# Fitting a helical minibinder to a cyanovirin-N domain protein

The site posed a problem of mixed chemistry: aliphatic and aromatic side chains lay among asparagines, glutamines and threonines. A binder had to cover the greasy groups without leaving the polar ones short of hydrogen-bond partners. The target was a cyanovirin-N domain-containing protein from Scleroderma citrinum Foug A, possibly one domain of it, and the binder had 71 residues in three helices.

Target sequence: MYLFGSLILAAISTCSAANELNHFAYSCDSSTLSGTVLISNCQREDGLYVSSSIDLVDCLVNTNGILAYCQNGNYGPTCSGYSLSGTVLSCTCLDFQQAGQSTSIDLNCCVTNTDGTLTC

Starting binder: QSKREILEEILKMLDELIKEAKDPDLREELELLKQATERVLKKAEEEGSDSPIEANFNFIVANVKILAAQQ

All structures were modelled, so every effect on binding is a prediction rather than a measurement.

At the start, binder helix 1 lay against target Y2, G5, I8 and L9, and helix 2 faced target F96, Q97 and Q98. Helix 3 reached target residues including I12, N62, N74, T78 and F96. Mutations always refer to the binder, and each variant was made from the parent, the best design at that point.

## 1. E29L, L33Y and R39H

Owing to E29L, L33Y and R39H, the predicted complex weakened sharply. In the parent, binder L33 rested on target F96, E29 grazed target N64 and F96, and R39 hydrogen-bonded to target Q98 and the F96 backbone. The variant could not be placed reliably and was dropped. Tyrosine may have crowded F96, or histidine fallen short of arginine's partners, but the effects were inseparable.

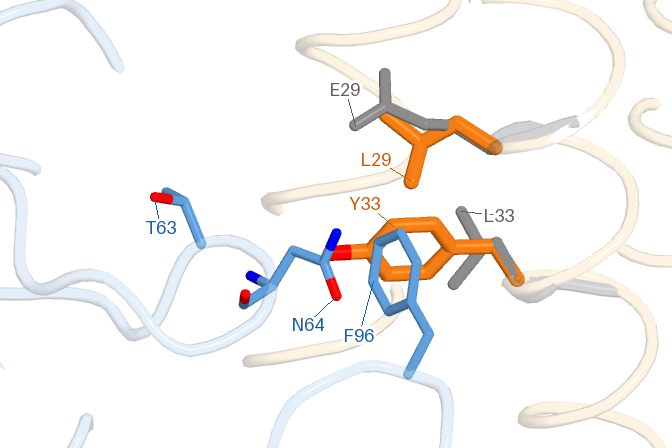
Binder L33Y and E29L are overlaid on the parent's pose near target T63, N64 and F96, with old side chains gray, new ones orange and target residues blue. In every panel, a dashed line is a polar contact in that particular model; the text counts only contacts that most of the models share.

## 2. A68M

The computed binding call for A68M was essentially no change. Binder A68, on helix 3, had no consistent partner, and methionine only brushed target L9. Such a glancing contact probably buried too little surface to matter, and the parent stayed.

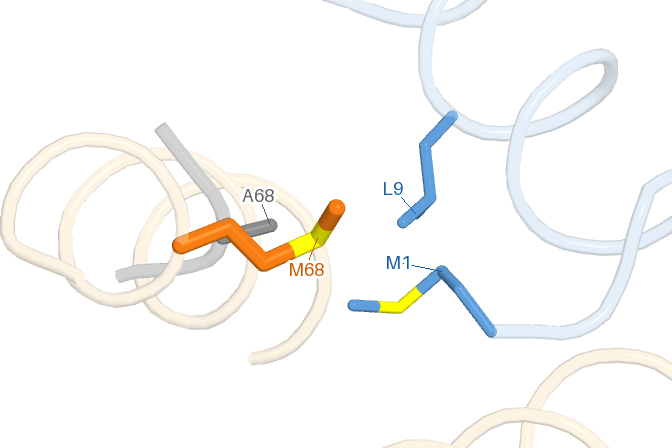
Binder A68M is shown with target M1 and L9.

## 3. R39E, K43Q and N56Y

R39E, K43Q and N56Y versus the parent: the predicted advantage went to the variant. Binder N56 had only skimmed target T78, whereas tyrosine lay against target T78, L94 and Q98. Binder Q43 hydrogen-bonded to Q98, where lysine had held no steady contact. Binder E39 gave up arginine's hydrogen bonds and hardly reached Q98.

Elsewhere, binder M13 and I66 picked up target I8 and V61 respectively, while binder N58 and K65 lost hydrogen bonds to the target backbone. The ring's broad face and the new amide bond plausibly outweighed these losses. All three mutations were carried forward.

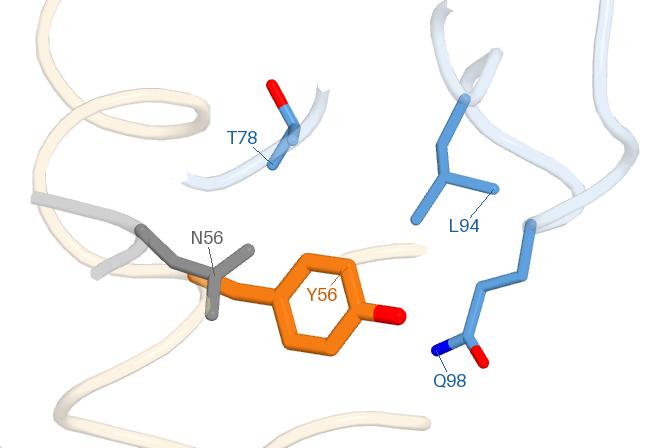
Binder N56Y is shown with target T78, L94 and Q98.

## 4. L33E

With L33E swapped in, the design ended up a far weaker predicted binder. Leucine on helix 2 had sat against target F96, and the glutamate variant had no dependable pose. The likely cost was stripping water from a carboxylate beside a nonpolar ring. Leucine was retained.

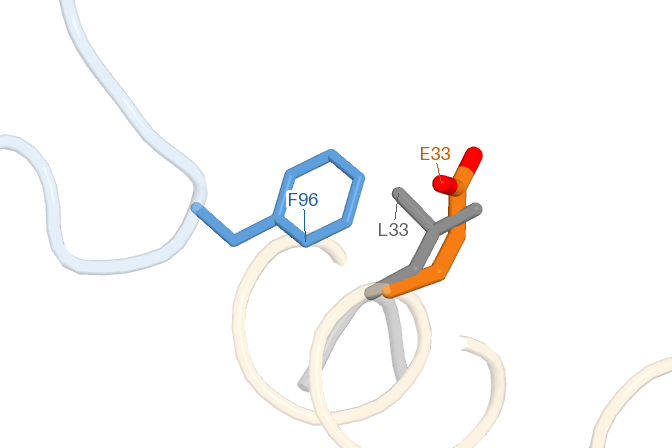
Binder L33E is overlaid on the parent's pose beside target F96.

## 5. I6M, E9Y and Q43R

The affinity of the I6M, E9Y and Q43R variant was estimated to be far below the parent's. On helix 1, binder I6 had no steady contact in the parent and E9 only grazed target F4; on helix 2, Q43 hydrogen-bonded to target Q98. Losing that bond may have contributed, but without a trustworthy pose the cause stayed open. The parent was kept.

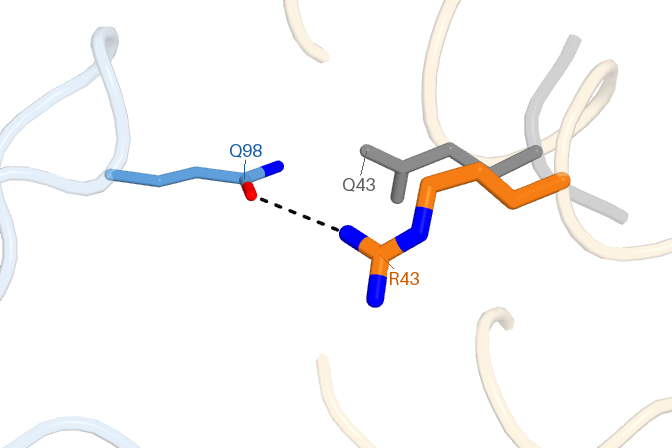
Binder Q43R is shown with target Q98.

## 6. L32F, Q43T and N63S

With L32F, Q43T and N63S, the modelled complex weakened greatly. Binder L32 and N63 had both touched target F96, with N63 also hydrogen-bonding to the backbone of target N62, and binder Q43 to target Q98. The shorter threonine and serine may not have spanned those gaps, and phenylalanine may have been too bulky. No reliable pose emerged to test these ideas, and the variant was discarded.

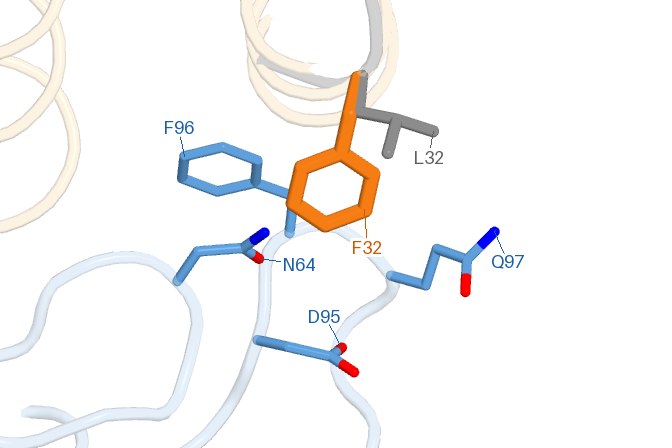
Binder L32F is overlaid on the parent's pose near target N64, D95, F96 and Q97.

## 7. I66W

The binding call for I66W was a large predicted loss. Isoleucine on helix 3 had contacted target C15 and V61. Tryptophan kept both and added target T63, A68 and C70, yet the hydrogen bond from binder Q43 to target Q98 disappeared. Accommodating the indole perhaps disturbed the fit elsewhere. Isoleucine stayed.

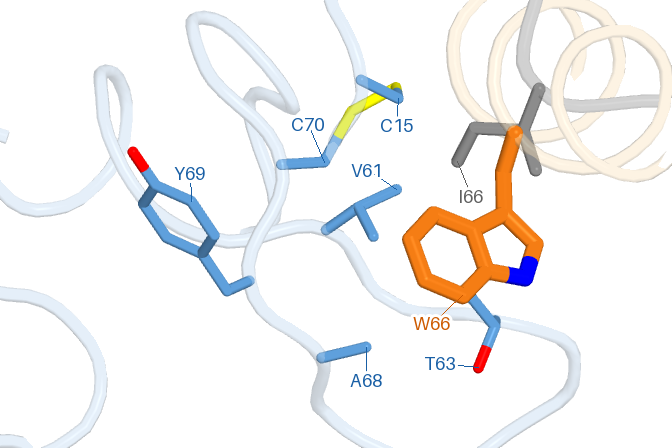
Binder I66W is shown among target C15, V61, T63, A68, Y69 and C70.

## 8. E29D, L32I and Q43K

Set against E29D, L32I and Q43K, the parent held the predicted advantage and was kept. Binder D29 met target F96 and hydrogen-bonded to target Q97, and I32 preserved leucine's contact with F96, but K43 lost the bond to target Q98.

The binder also shifted, with F57 reaching target I12 and N58 engaging target T14 and Q71. In exchange, binder M13, A36 and Y56 left target I8, F96 and T78 respectively. The new contacts apparently did not repay those surrendered.

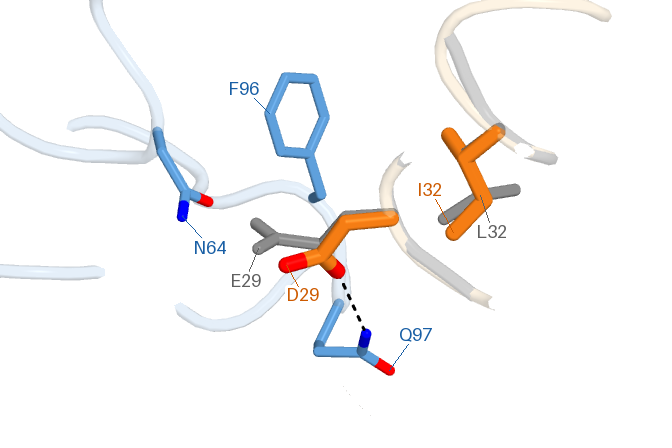
Binder E29D and L32I are shown near target N64, F96 and Q97, with the parent overlaid on the new pose.

## 9. M13A, Y56F and F59L

Swapping in M13A, Y56F and F59L left a much weaker predicted binder, with no settled pose. Binder M13 had covered target I8 and L9, Y56 had met target T78, L94 and Q98, and F59 had nestled among target N62, T78, D95 and F96. Each mutation removed atoms from a contacting side chain, so lost packing was a reasonable guess. None was kept.

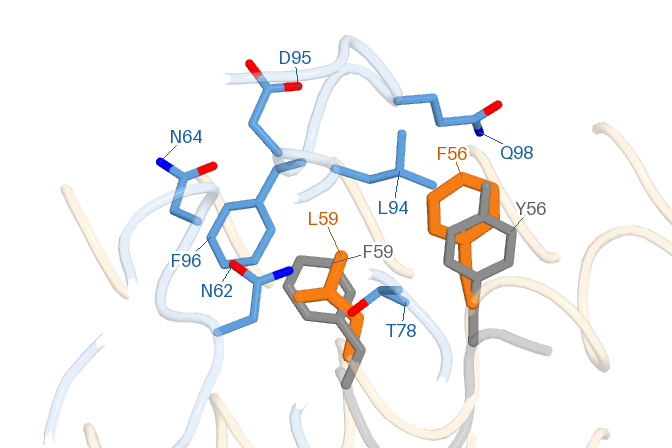
Binder F59L and Y56F are shown with target residues including N62, T78, L94, F96 and Q98.

## 10. A69V

The A69V variant's affinity was estimated to be much lower than the parent's. Alanine, near the end of helix 3, had made only light contact with target I12, and the variant could not be positioned with confidence. That contact did not explain so large a loss, although branched valine suits helices less well. Alanine remained.

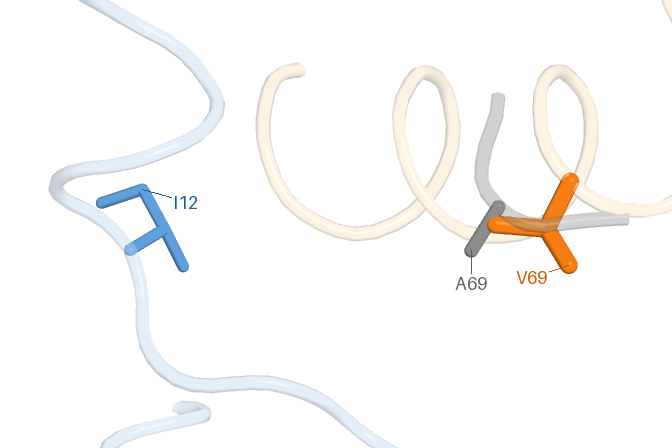
Binder A69V is shown beside target I12.

## 11. F59I

Owing to F59I alone, the predicted complex weakened severely. The parent's ring had touched target N62, T78, D95 and F96, while isoleucine gave no convincing pose and was rejected. Being shorter and branched next to the backbone, it probably could not span the same surface.

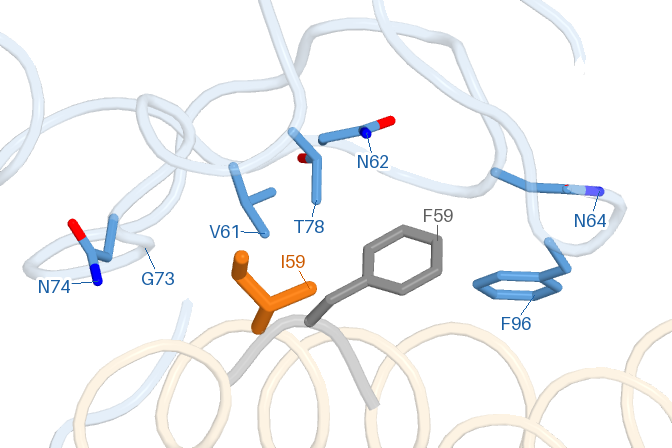
Binder F59I is shown with target residues including N62, N64, T78 and F96.

## 12. L67I

For L67I, the computed binding call was a heavy loss. Both side chains contacted target F96 from helix 3, so the contacts offered no explanation. Moving the branch toward the backbone may have strained the helix or its packing. The parent stood.

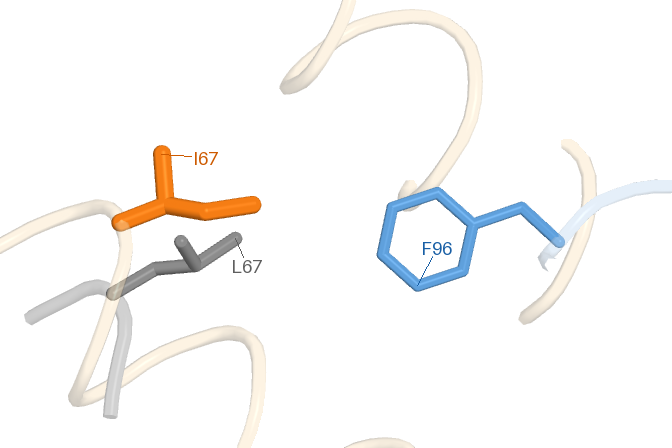
Binder L67I is shown beside target F96.

## 13. F59H

F59H versus the parent: the predicted advantage lay with the parent by a wide margin. Phenylalanine's contacts with target N62, T78, D95 and F96 gave way to an uncertain pose. Histidine is flat too, but smaller and polar, suggesting that the position needed nonpolar surface more than a ring as such. It was not adopted.

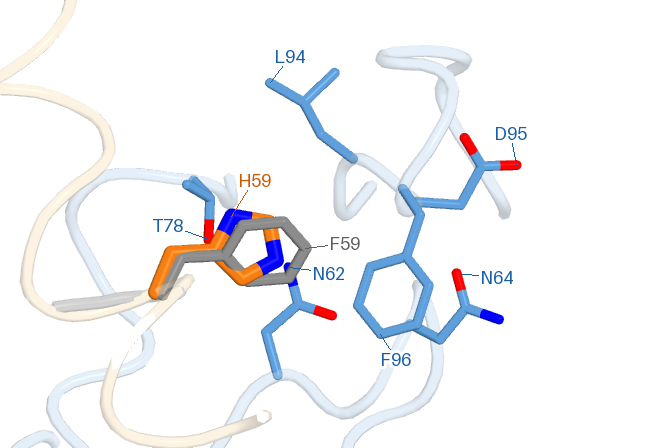
Binder F59H is overlaid on the parent's pose among target N62, N64, T78, L94, D95 and F96.

## 14. A36S

With A36S swapped in, the design ended up a stronger predicted binder. Serine on helix 2 kept alanine's contact with target F96 and added a hydrogen bond to that residue's backbone. Binder F59 also reached target N64, and binder I66 reached target T63. The small hydroxyl seemingly satisfied a backbone group without crowding the ring. This variant became the parent.

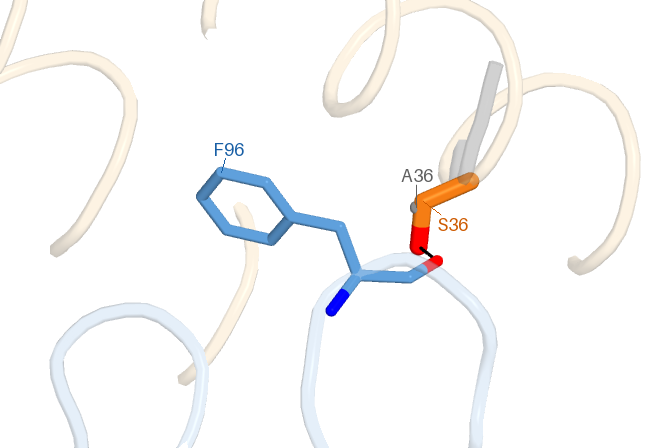
Binder A36S is shown beside target F96.

## 15. L32V, L33A and Y56F

Affinity with L32V, L33A and Y56F was estimated to be far lower than the parent's. Both binder leucines had touched target F96, with L32 also meeting target Q97, while binder Y56 lay on target T78, L94 and Q98. The variant lacked a reliable pose and was dropped. Shortening the leucines probably uncovered F96; the value of the tyrosine hydroxyl remained unknown, as Y56F had again come with other mutations.

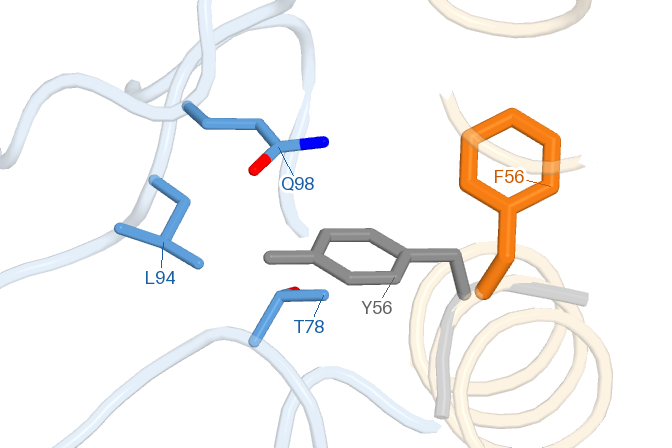
Binder Y56F is overlaid on the parent's pose near target T78, L94 and Q98.

## 16. L67F

Owing to L67F, the modelled complex became much weaker. Phenylalanine touched target F96 as leucine had, while target T63 gained a hydrogen bond from binder N63 and lost its contact with binder I66. This modest exchange hardly explained the loss. Together with L67I, it suggested that leucine's particular shape mattered, and leucine stayed.

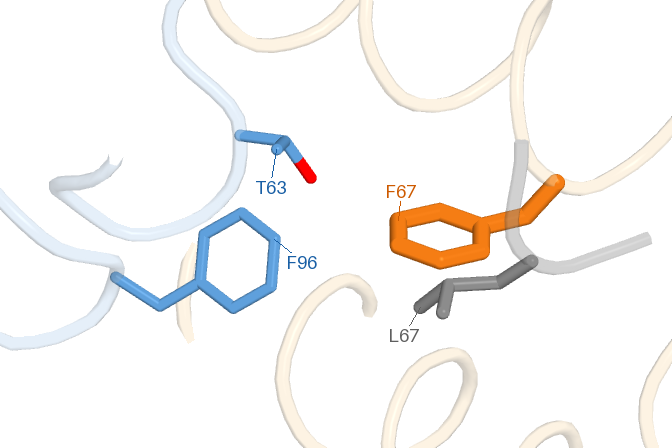
Binder L67F is shown with target T63 and F96.

## 17. E39R, A55K and F59M

The binding call for E39R, A55K and F59M was a predicted gain. Where glutamate had only grazed target Q98, the restored arginine lay against it and hydrogen-bonded to the target F96 backbone. Binder K55 brushed target P77 and T78, as alanine had, and also L94. Binder M59 held target N62, T78 and F96 but released N64 and D95.

The pose moved, separating binder M13, V61 and I66 from target L9, I12 and T63 respectively. Long, flexible, nonpolar methionine may have fitted where isoleucine and histidine had not, but whether it helped or was merely tolerated was unresolved. All three mutations entered the parent.

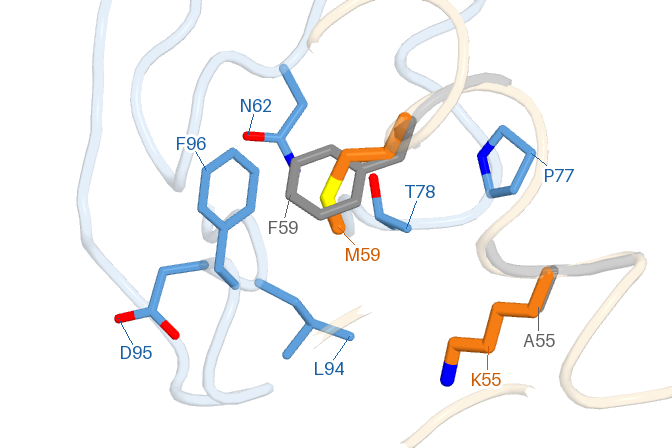
Binder F59M and A55K are shown near target N62, P77, T78, L94, D95 and F96, with the parent overlaid on the new pose.

## 18. R39Y, K55E and Y56H

R39Y, K55E and Y56H versus the parent: predicted binding favored the parent, which was retained. Binder Y39 still touched target Q98 but lacked the bond to the F96 backbone. Binder E55 settled against target P77, while H56 only skimmed target T78 and left L94 and Q98.

In the shifted pose, binder S36 and Q43 lost their hydrogen bonds and N58 left target N74. New contacts from binder M13, L32 and F57 to target L9, Q97 and I12 apparently could not offset the looser hold around F96 and Q98.

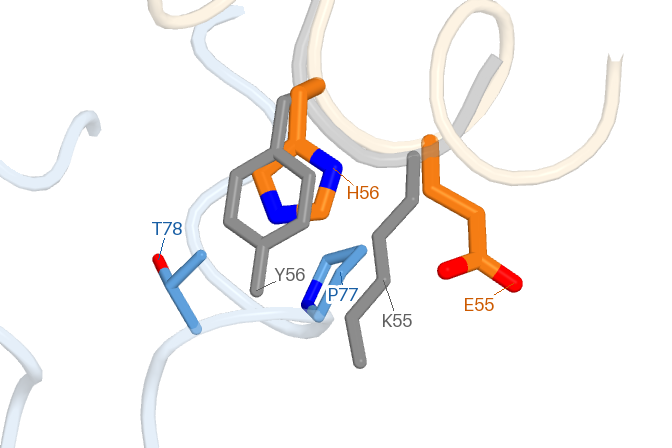
Binder Y56H and K55E are shown near target P77 and T78, with the parent overlaid on the new pose.

## 19. N58D

Swapping in N58D produced a stronger predicted binder. Asparagine on helix 3 had rested against target N74, and aspartate kept that contact while adding a hydrogen bond. A carboxylate of nearly the same shape is a stronger acceptor for an amide, which plausibly explained the gain. The mutation was kept.

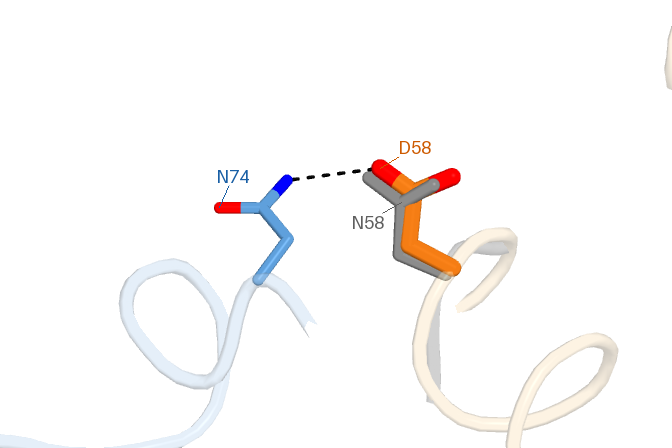
Binder N58D is shown beside target N74, with the parent overlaid on the new pose.

## The best design

Variant 19 was the best overall and was predicted to bind far better than the start. It carried A36S, K43Q, A55K, N56Y, N58D and F59M, with position 39 back at arginine.

Final binder: QSKREILEEILKMLDELIKEAKDPDLREELELLKQSTERVLKQAEEEGSDSPIEKYFDMIVANVKILAAQQ

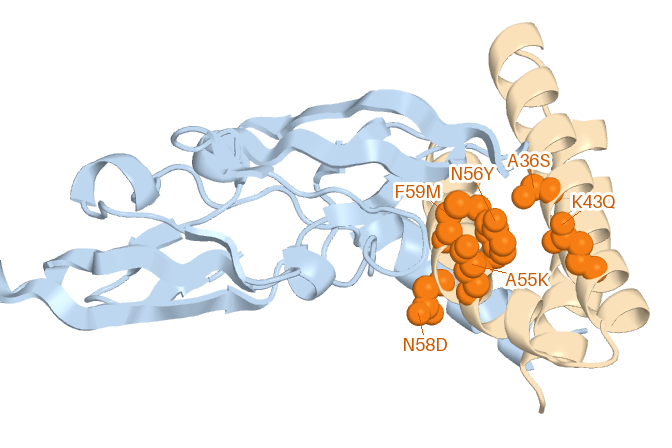
The final complex is shown with the target pale blue, the binder pale orange and side chains that differ from the start as orange spheres.

## What the target wanted

The predictions favored a closely fitted nonpolar surround for target F96, supplied by binder L32, L33 and phenylalanine or methionine at 59, with leucine preferred at 67. They also favored hydrogen bonds to the nearby target backbone, from a small serine at 36 and a long arginine at 39 to target F96, and from asparagine at 63 to target N62. The arginine was not indispensable, since one improved variant lacked it.

Around this centre, the preferred designs placed tyrosine at 56 across target T78, L94 and Q98, glutamine at 43 against Q98, and aspartate at 58 against target N74. Binder I6, M13, K65 and A69 covered the target helix from F4 to I12, and I66 met target V61. Only A36S and N58D were isolated as gains; the other retained mutations arrived in groups.

The predictions disfavored a negative charge at 33, isoleucine or histidine at 59, tryptophan at 66, isoleucine or phenylalanine at 67, and valine at 69. Extra hydrophobic bulk alone brought no predicted benefit, whereas small changes that preserved packing and added a hydrogen bond did.